Editing a minibinder against an HTH araC/xylS-type domain-containing protein

The target was an HTH araC/xylS-type domain-containing protein from a termite gut metagenome.

Target sequence: MTLVETLFDERFYDTLPEKDSLKASIQHIDNYLVNKLSYIFQPDRRIICAIDLIRQTKGILPLTAVAEQACLCQRHFERIFKFAVGISPKAFSKITKFNYTRYYLKTHPNESLYSAAVDCGYYDHTHLIKDFKTLAGDVPANFRY

Starting binder: MSKKEIPPTKEGIKEALAKLIRKLKFLYFAGPELTDEMKKELIKEIEEDKEEFKELAIAYKKQ

Co-folded model of the target and the binder:
Amino acid sequence: MTLVETLFDERFYDTLPEKDSLKASIQHIDNYLVNKLSYIFQPDRRIICAIDLIRQTKGILPLTAVAEQACLCQRHFERIFKFAVGISPKAFSKITKFNYTRYYLKTHPNESLYSAAVDCGYYDHTHLIKDFKTLAGDVPANFRY
Amino acid sequence: MSKKEIPPTKEGIKEALAKLIRKLKFLYFAGPELTDEMKKELIKEIEEDKEEFKELAIAYKKQ
């Protein structure tokens, strides 16, 4: 039996707020999950360190190097990371790099996309453009910038 | 007809719940990296997955 199955018992449904309020329902679920899931959201320390390393390196550090720092082979690293974080380390790194690059472009408005792509760790500006299009498509369509 | 729906079985409920939990983990750990618009859409998807899970659980109990 998973912790998730244990957390969603019959009493969960008895505590739901009255109907017709989307905001109240979201808050109830959030409160319930925060109180029940914060304990189970304690991943392996190596995965916590990997998250911090990806953030510190702005998603630019190769994932092979991140896995090596965690003393994990690449396949095991990917599996454990996705289980703990909910997305692959590649997807997490892409989001981190995207966020940094978006900030970089705002603070360097006169720099070409070609130069910005190199400075932000993209192979070239075409890859930067592709990642921006992909994240708009991989993240639900209403995630617009 | 419409698109295939998740059946109200134990396997279907586990599938819906796994989908919800994956997005909650995503929000919890990736949240600092997300823009306000990305968080807003993810929360909307989480609410939709929550409603799907509730409907499946209710249907399962009514068998």

Nothing was measured in a laboratory, so every structure and outcome here is a computed prediction.

The first candidate, edited by Leu24→Met, was predicted to bind about as strongly as the starting binder. In the binder's first helix, Leu24 had rested against the target's Leu33, whereas methionine reached the target's Leu37. One hydrophobic contact apparently substituted for another, and the starting binder remained the current lead.

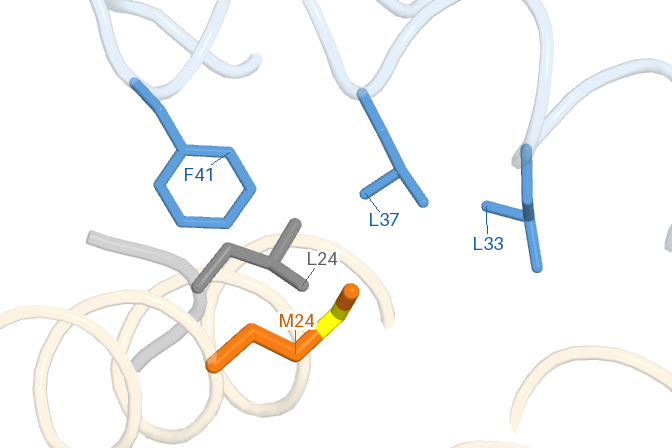
Leu24→Met near the target's Leu33, Leu37 and Phe41, with the old side chain gray, the new one orange and target residues blue. These views use one predicted model apiece and draw its polar contacts as dashes; the text goes by what most predictions agree on, which may be fewer bonds.

When Phe26→Trp was introduced, the modelled complex was far weaker. Phe26, also in the first helix, had lain against the target's Ile87 and Ile95 while its backbone hydrogen-bonded to that of the target's Val85. The candidate could not be placed reliably on the target and was dropped. The larger indole ring may have been too bulky to fit.

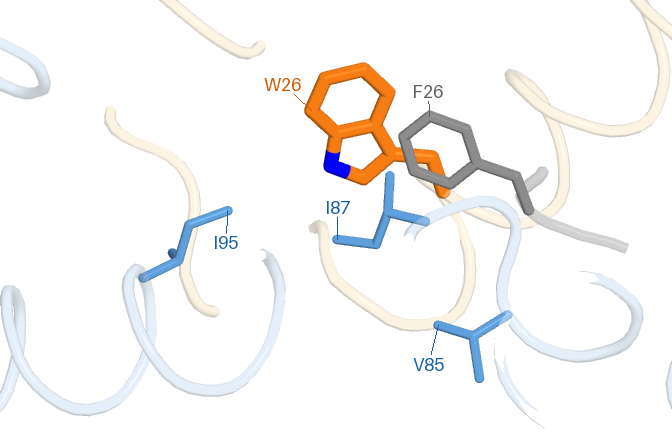
Phe26→Trp beside the target's Val85, Ile87 and Ile95.

As a result of Leu20→Tyr, predicted affinity increased. Leu20 had made no consistent contact from the first helix, but tyrosine reached the target's Leu33, probably because its longer, aromatic side chain could cover that hydrophobic surface. The binder's Lys10 also gained contact with the target's Tyr13, and its Ile13 and Lys14 with the target's Phe8. This candidate became the current lead.

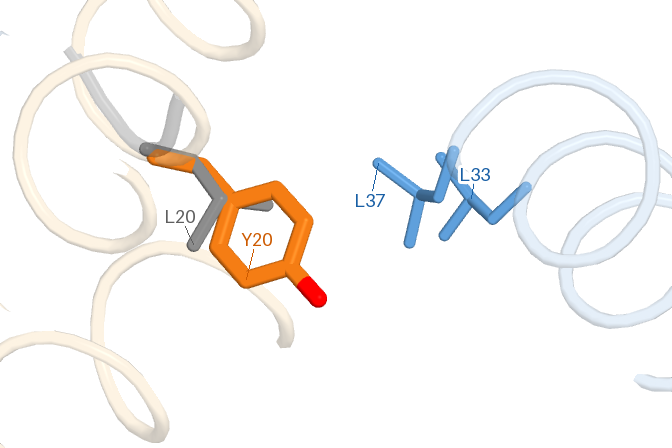
Leu20→Tyr near the target's Leu33 and Leu37, with the old binder laid onto the new pose.

Next to the current lead, the Phe29→Leu candidate was predicted to bind far worse. Late in the first helix, Phe29 had nestled among the target's Phe41, Pro43, Ile51 and Val85, with a backbone hydrogen bond to the target's Arg55. Leucine gave no dependable binding arrangement and was discarded. Hydrophobicity alone seemed insufficient where a broad ring had spanned the site.

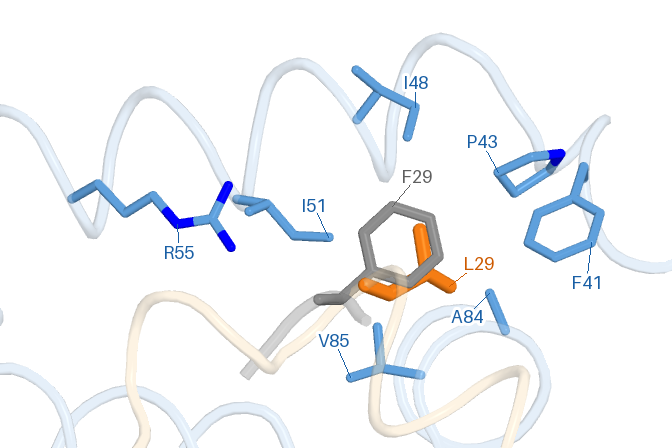
Phe29→Leu among the target's Phe41, Pro43, Ile51, Arg55 and Val85.

Thr35→Pro rendered the binder neither more nor less potent in the prediction. In the loop between the binder's helices, threonine had touched the target's Phe98 and Arg102, and proline kept only Phe98. Nearby, the binder's Glu33 switched its hydrogen bond from the target's Asn99 to Thr96. The loop appeared to tolerate this rearrangement, and the current lead stood.

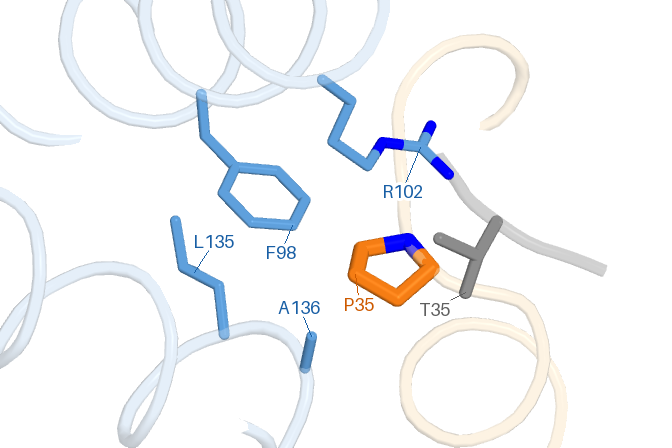
Thr35→Pro near the target's Phe98 and Arg102.

When edited by Leu17→Thr + Ala18→Ser + Phe29→Val + Phe53→Leu, the binder was expected to bind less strongly. Thr17 kept the target's Phe8 and added Val4, which Ser18, like the alanine before it, only grazed. Val29 held on to the target's Ile51, Val85 and Arg55 and reached Phe92, but lost Phe41 and Pro43. In the second helix, Phe53 had touched the target's Phe8, Phe12, Ile29 and Leu33, of which leucine retained only Phe8. Removing the aromatic rings plausibly cost hydrophobic coverage, although no single edit could be blamed. The candidate was set aside.

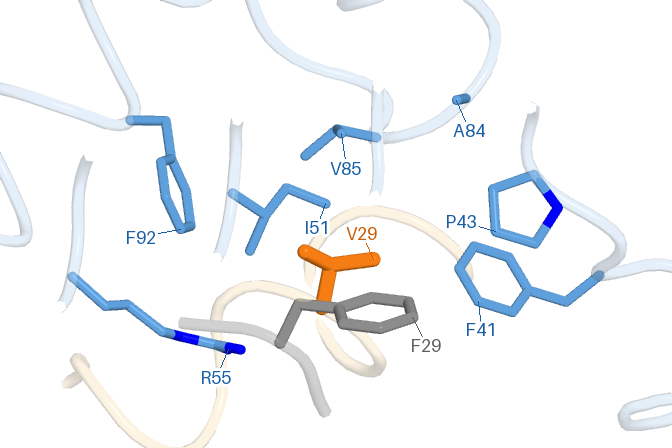
Phe29→Val among the target's Phe41, Pro43, Ile51, Val85 and Phe92.

With Ile13→Val + Tyr20→Lys + Arg22→Asn + Met38→Leu introduced, the computed complex was far weaker. In the current lead, Ile13 met the target's Phe8 and Tyr13, Tyr20 met Leu33, Arg22 lay against Gly86, and Met38 of the second helix brushed Phe98 and Leu135. The candidate had no reliable placement and was rejected. A charged lysine may have suited the target's Leu33 poorly, but the other edits could also have been responsible.

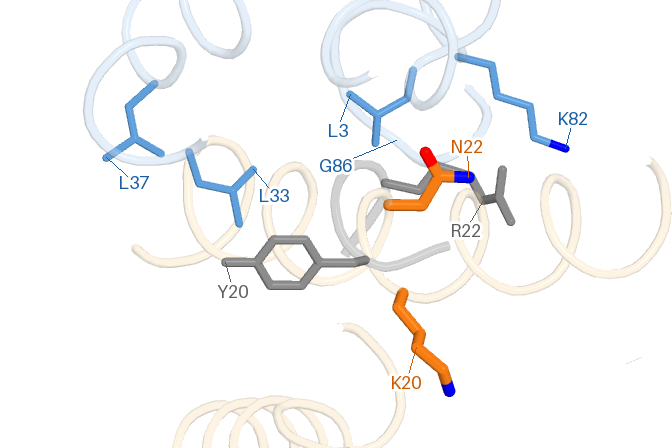
Arg22→Asn and Tyr20→Lys, with the target's Leu33, Leu37, Lys82 and Gly86.

Following Phe26→Met, predicted affinity decreased. Methionine preserved the backbone hydrogen bond to the target's Val85 and the contact with Ile87, but touched Gly86 in place of Ile95. The edit was not kept. Together with the tryptophan result, this suggested a site matched to a phenyl ring, served less well by either a bulkier ring or a flexible chain.

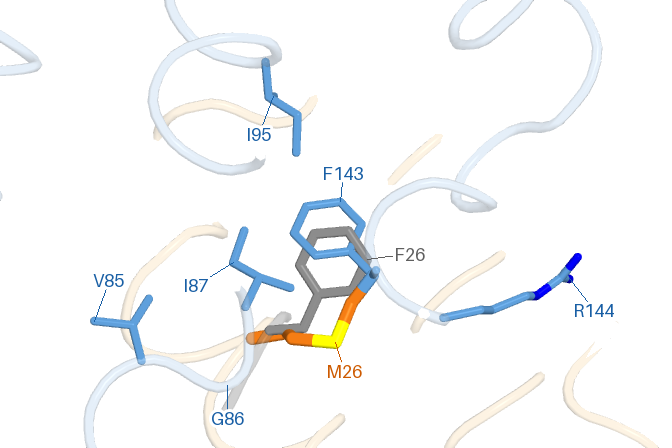
Phe26→Met beside the target's Val85, Gly86, Ile87 and Ile95.

Compared with the current lead, the Ile13→Val + Tyr20→Ala + Ile21→Trp + Lys61→Arg candidate bound far worse in the model. Val13 kept the target's Phe8 but lost Tyr13, and Ala20 fell short of the target's Leu33. Trp21 picked up that leucine while retaining the isoleucine's contacts with the target's Leu7, Leu37 and Ile40. Near the end of the second helix, Arg61 hydrogen-bonded to the target backbone at Pro17, whereas lysine had done so at Tyr13 and Leu16. Losing Tyr20 was a plausible contributor, given its earlier benefit, but was not isolated here. None of these edits was carried forward.

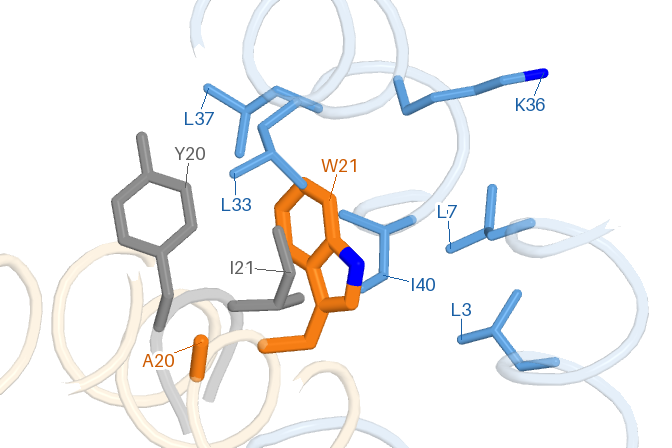
Ile21→Trp and Tyr20→Ala near the target's Leu7, Leu33, Leu37 and Ile40.

Lys25→Met rendered the binder far less potent at binding, by prediction. From the first helix, Lys25 had run along the target's Leu3, Ile40 and Val85 and hydrogen-bonded to the backbone of Phe83. The methionine candidate yielded no trustworthy complex and was dropped. Methionine can mimic the hydrocarbon stem of lysine but lacks its amino group, so that polar tip was probably important.

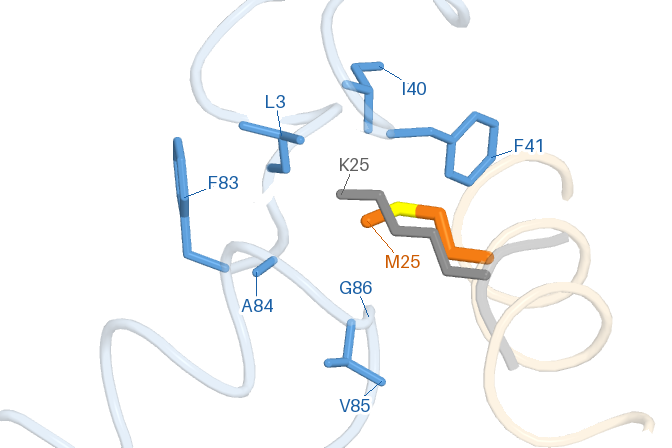
Lys25→Met near the target's Leu3, Ile40, Phe83 and Val85.

Edited by Leu24→Glu, the binder was predicted to bind more strongly. In the current lead, Leu24 only skimmed the target's Leu37 and Phe41, whereas glutamate settled against Leu37. Elsewhere, the binder's Ile13 gained the target's Phe12, Lys50 gained Leu33 and Lys61 hydrogen-bonded to the backbone of Pro17, while Ile58 lost Ser25. Glutamate formed no salt bridge, so the contacts did not clearly explain the gain. This candidate became the current lead.

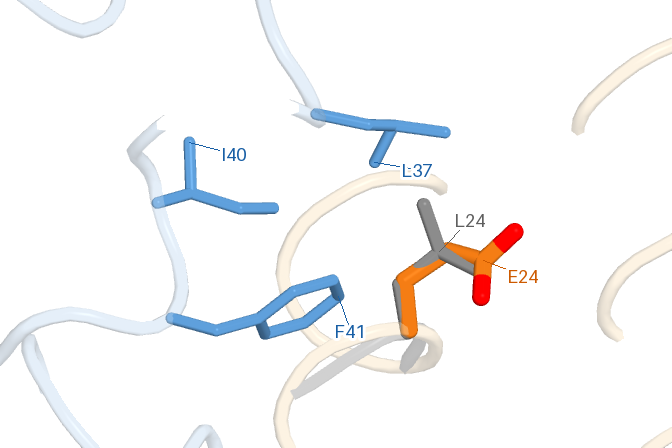
Leu24→Glu near the target's Leu37, Ile40 and Phe41.

When Leu34→Met was introduced, the predicted complex was about as tight as before. In the binder's loop, Leu34 had leaned on the target's Ile95, while methionine made only glancing contact with Ile95 and Arg102. Close packing at this position therefore seemed dispensable. The current lead was unchanged.

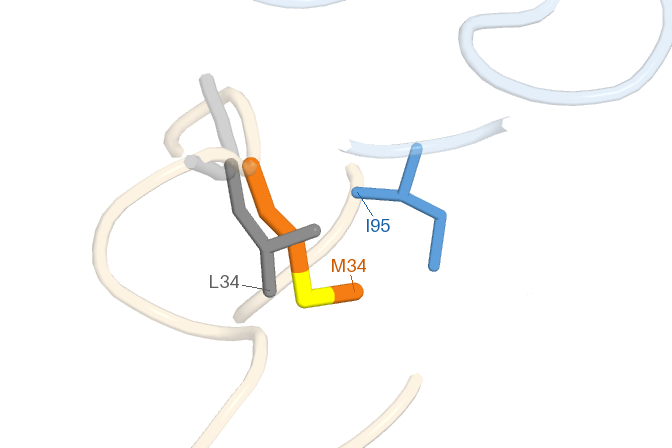
Leu34→Met beside the target's Ile95.

As a result of Glu24→Met, computed affinity decreased. Methionine kept the target's Leu37 and added Phe41, while the binder's Thr35 lost the target's Phe98. These shifts offered no clear reason for the decline, but showed that an added hydrophobic contact need not improve a design. Glu24 was retained.

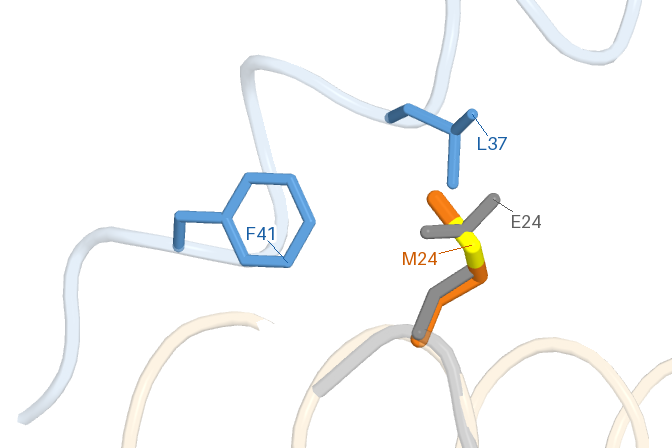
Glu24→Met near the target's Leu37 and Phe41.

Next to the current lead, the Glu24→Met + Glu33→Asp + Leu34→Met + Lys62→Tyr candidate was predicted to bind better. Met24 again touched the target's Leu37 and Phe41, and Met34 again only brushed Ile95 and Arg102. At the end of the first helix, Asp33 preserved the glutamate's salt bridge to the target's Arg55 and hydrogen bond to Asn99, adding a hydrogen bond to Thr96 and packing against Asn99. Tyr62 lightly touched the target's Ser21 and Leu22, where lysine had made no lasting contact. The binder's Lys10 also gained a salt bridge to the target's Asp14.

Alone, Met24 had been unfavorable and Met34 neutral, so the gain presumably came from Asp33, Tyr62 or the combination. The shorter acid may have fitted its polar neighbors more snugly, but it was never tested separately. All four edits passed into the current lead.

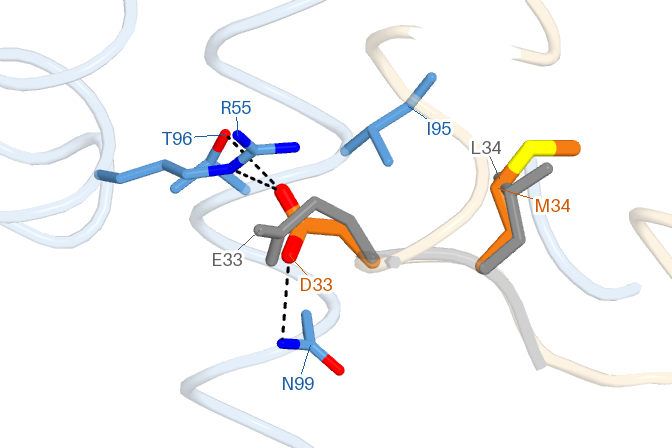
Glu33→Asp and Leu34→Met near the target's Arg55, Ile95, Thr96 and Asn99.

Met34→Tyr rendered the binder far less potent in the modelled interaction. Tyrosine pressed against the target's Ile95, which methionine had only grazed, so the local contacts did not account for the loss. Since leucine and methionine had performed alike, the binder's loop may have accommodated aliphatic chains more readily than a bulky ring. Met34 stayed.

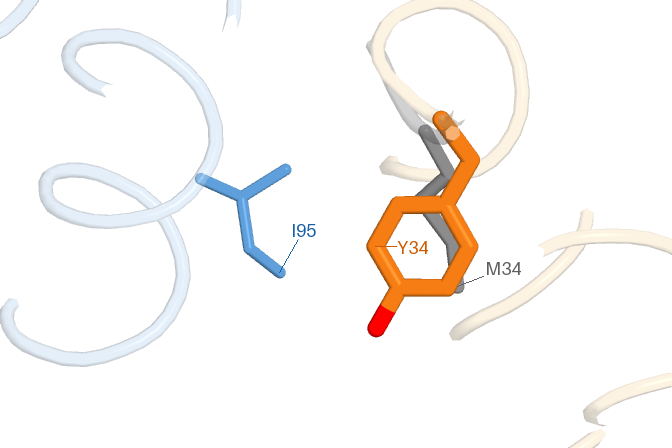
Met34→Tyr beside the target's Ile95.

When edited by Arg22→Ile + Phe26→Leu + Met38→Arg + Phe53→Lys, the binder was expected to bind far less strongly. Arg22 had contacted the target's Gly86, and Phe26 its Val85, Ile87 and Ile95. Met38 had rested on the target's Phe98 and Leu135, and Phe53 on its Phe12, Ile29, Tyr32 and Leu33. No credible complex emerged, and the candidate was discarded. Placing charges against hydrophobic patches while replacing the sensitive Phe26 offered several possible causes, which could not be separated.

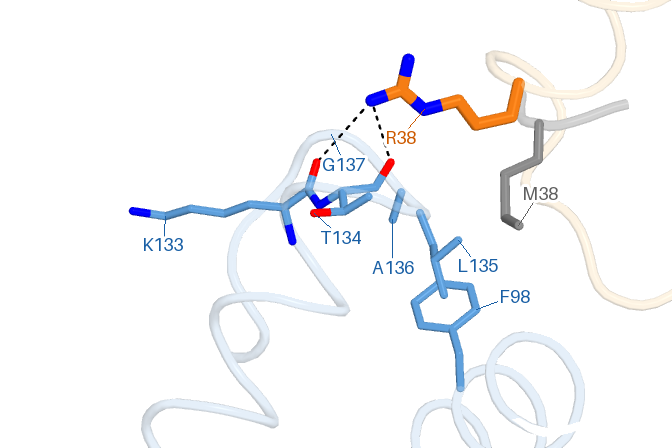
Met38→Arg near the target's Phe98, Leu135 and Ala136.

With Ala57→Val introduced, the computed complex was essentially no different in strength. In the second helix, valine kept the alanine's contact with the target's Ile29 and also reached Phe12. The binder's Ile13, Lys14 and Leu17 gained the target's Phe8, but its Lys10 lost the salt bridge to the target's Asp14, and contacts with the target's Tyr13 and Tyr32 were also shed. Gains and losses may have cancelled, and the current lead kept Ala57.

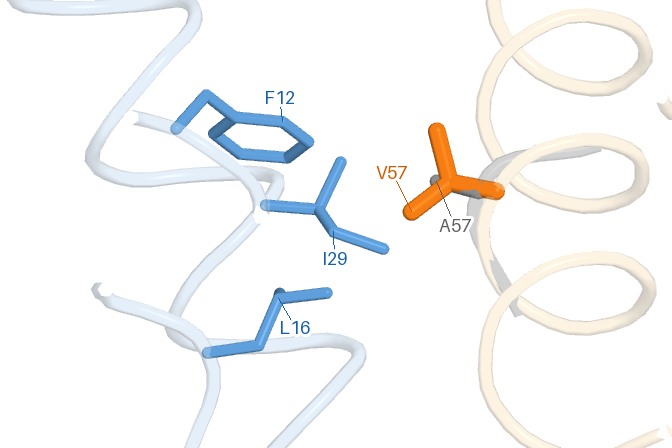
Ala57→Val near the target's Phe12, Leu16 and Ile29.

The best design overall differed from the start by Leu20→Tyr + Leu24→Met + Glu33→Asp + Leu34→Met + Lys62→Tyr. It was predicted to bind far better than the starting binder, with a confidently modelled interface.

Final binder: MSKKEIPPTKEGIKEALAKYIRKMKFLYFAGPDMTDEMKKELIKEIEEDKEEFKELAIAYKYQ

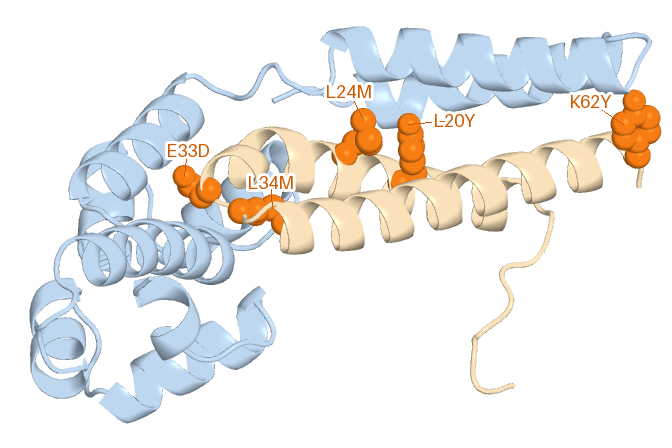
The whole final complex, with the target pale blue, the binder pale orange and side chains that differ from the start as orange spheres.

For this target, the predictions favored a binder anchored by its first helix. They favored phenylalanine at binder position 26 against the target's Ile87 and Ile95, phenylalanine at 29 among the target's Phe41, Pro43, Ile51 and Val85, and lysine at 25 to reach the backbone of the target's Phe83. Tyrosine at 20 was preferred for covering the target's Leu33. An acid at 33, aspartate in the best design, consistently paired with the target's Arg55. Hydrophobic residues at 38 and 53 also appeared suitable, though that evidence came only from combined edits.

Binder positions 35 and 57 tolerated the modest changes tried, position 34 accepted leucine or methionine, and the preference at 24 depended on the accompanying edits. The predictions argued against resizing the rings at 26 and 29, removing the amino group at 25 or placing tyrosine at 34, and less certainly against putting positive charges on the target's hydrophobic patches.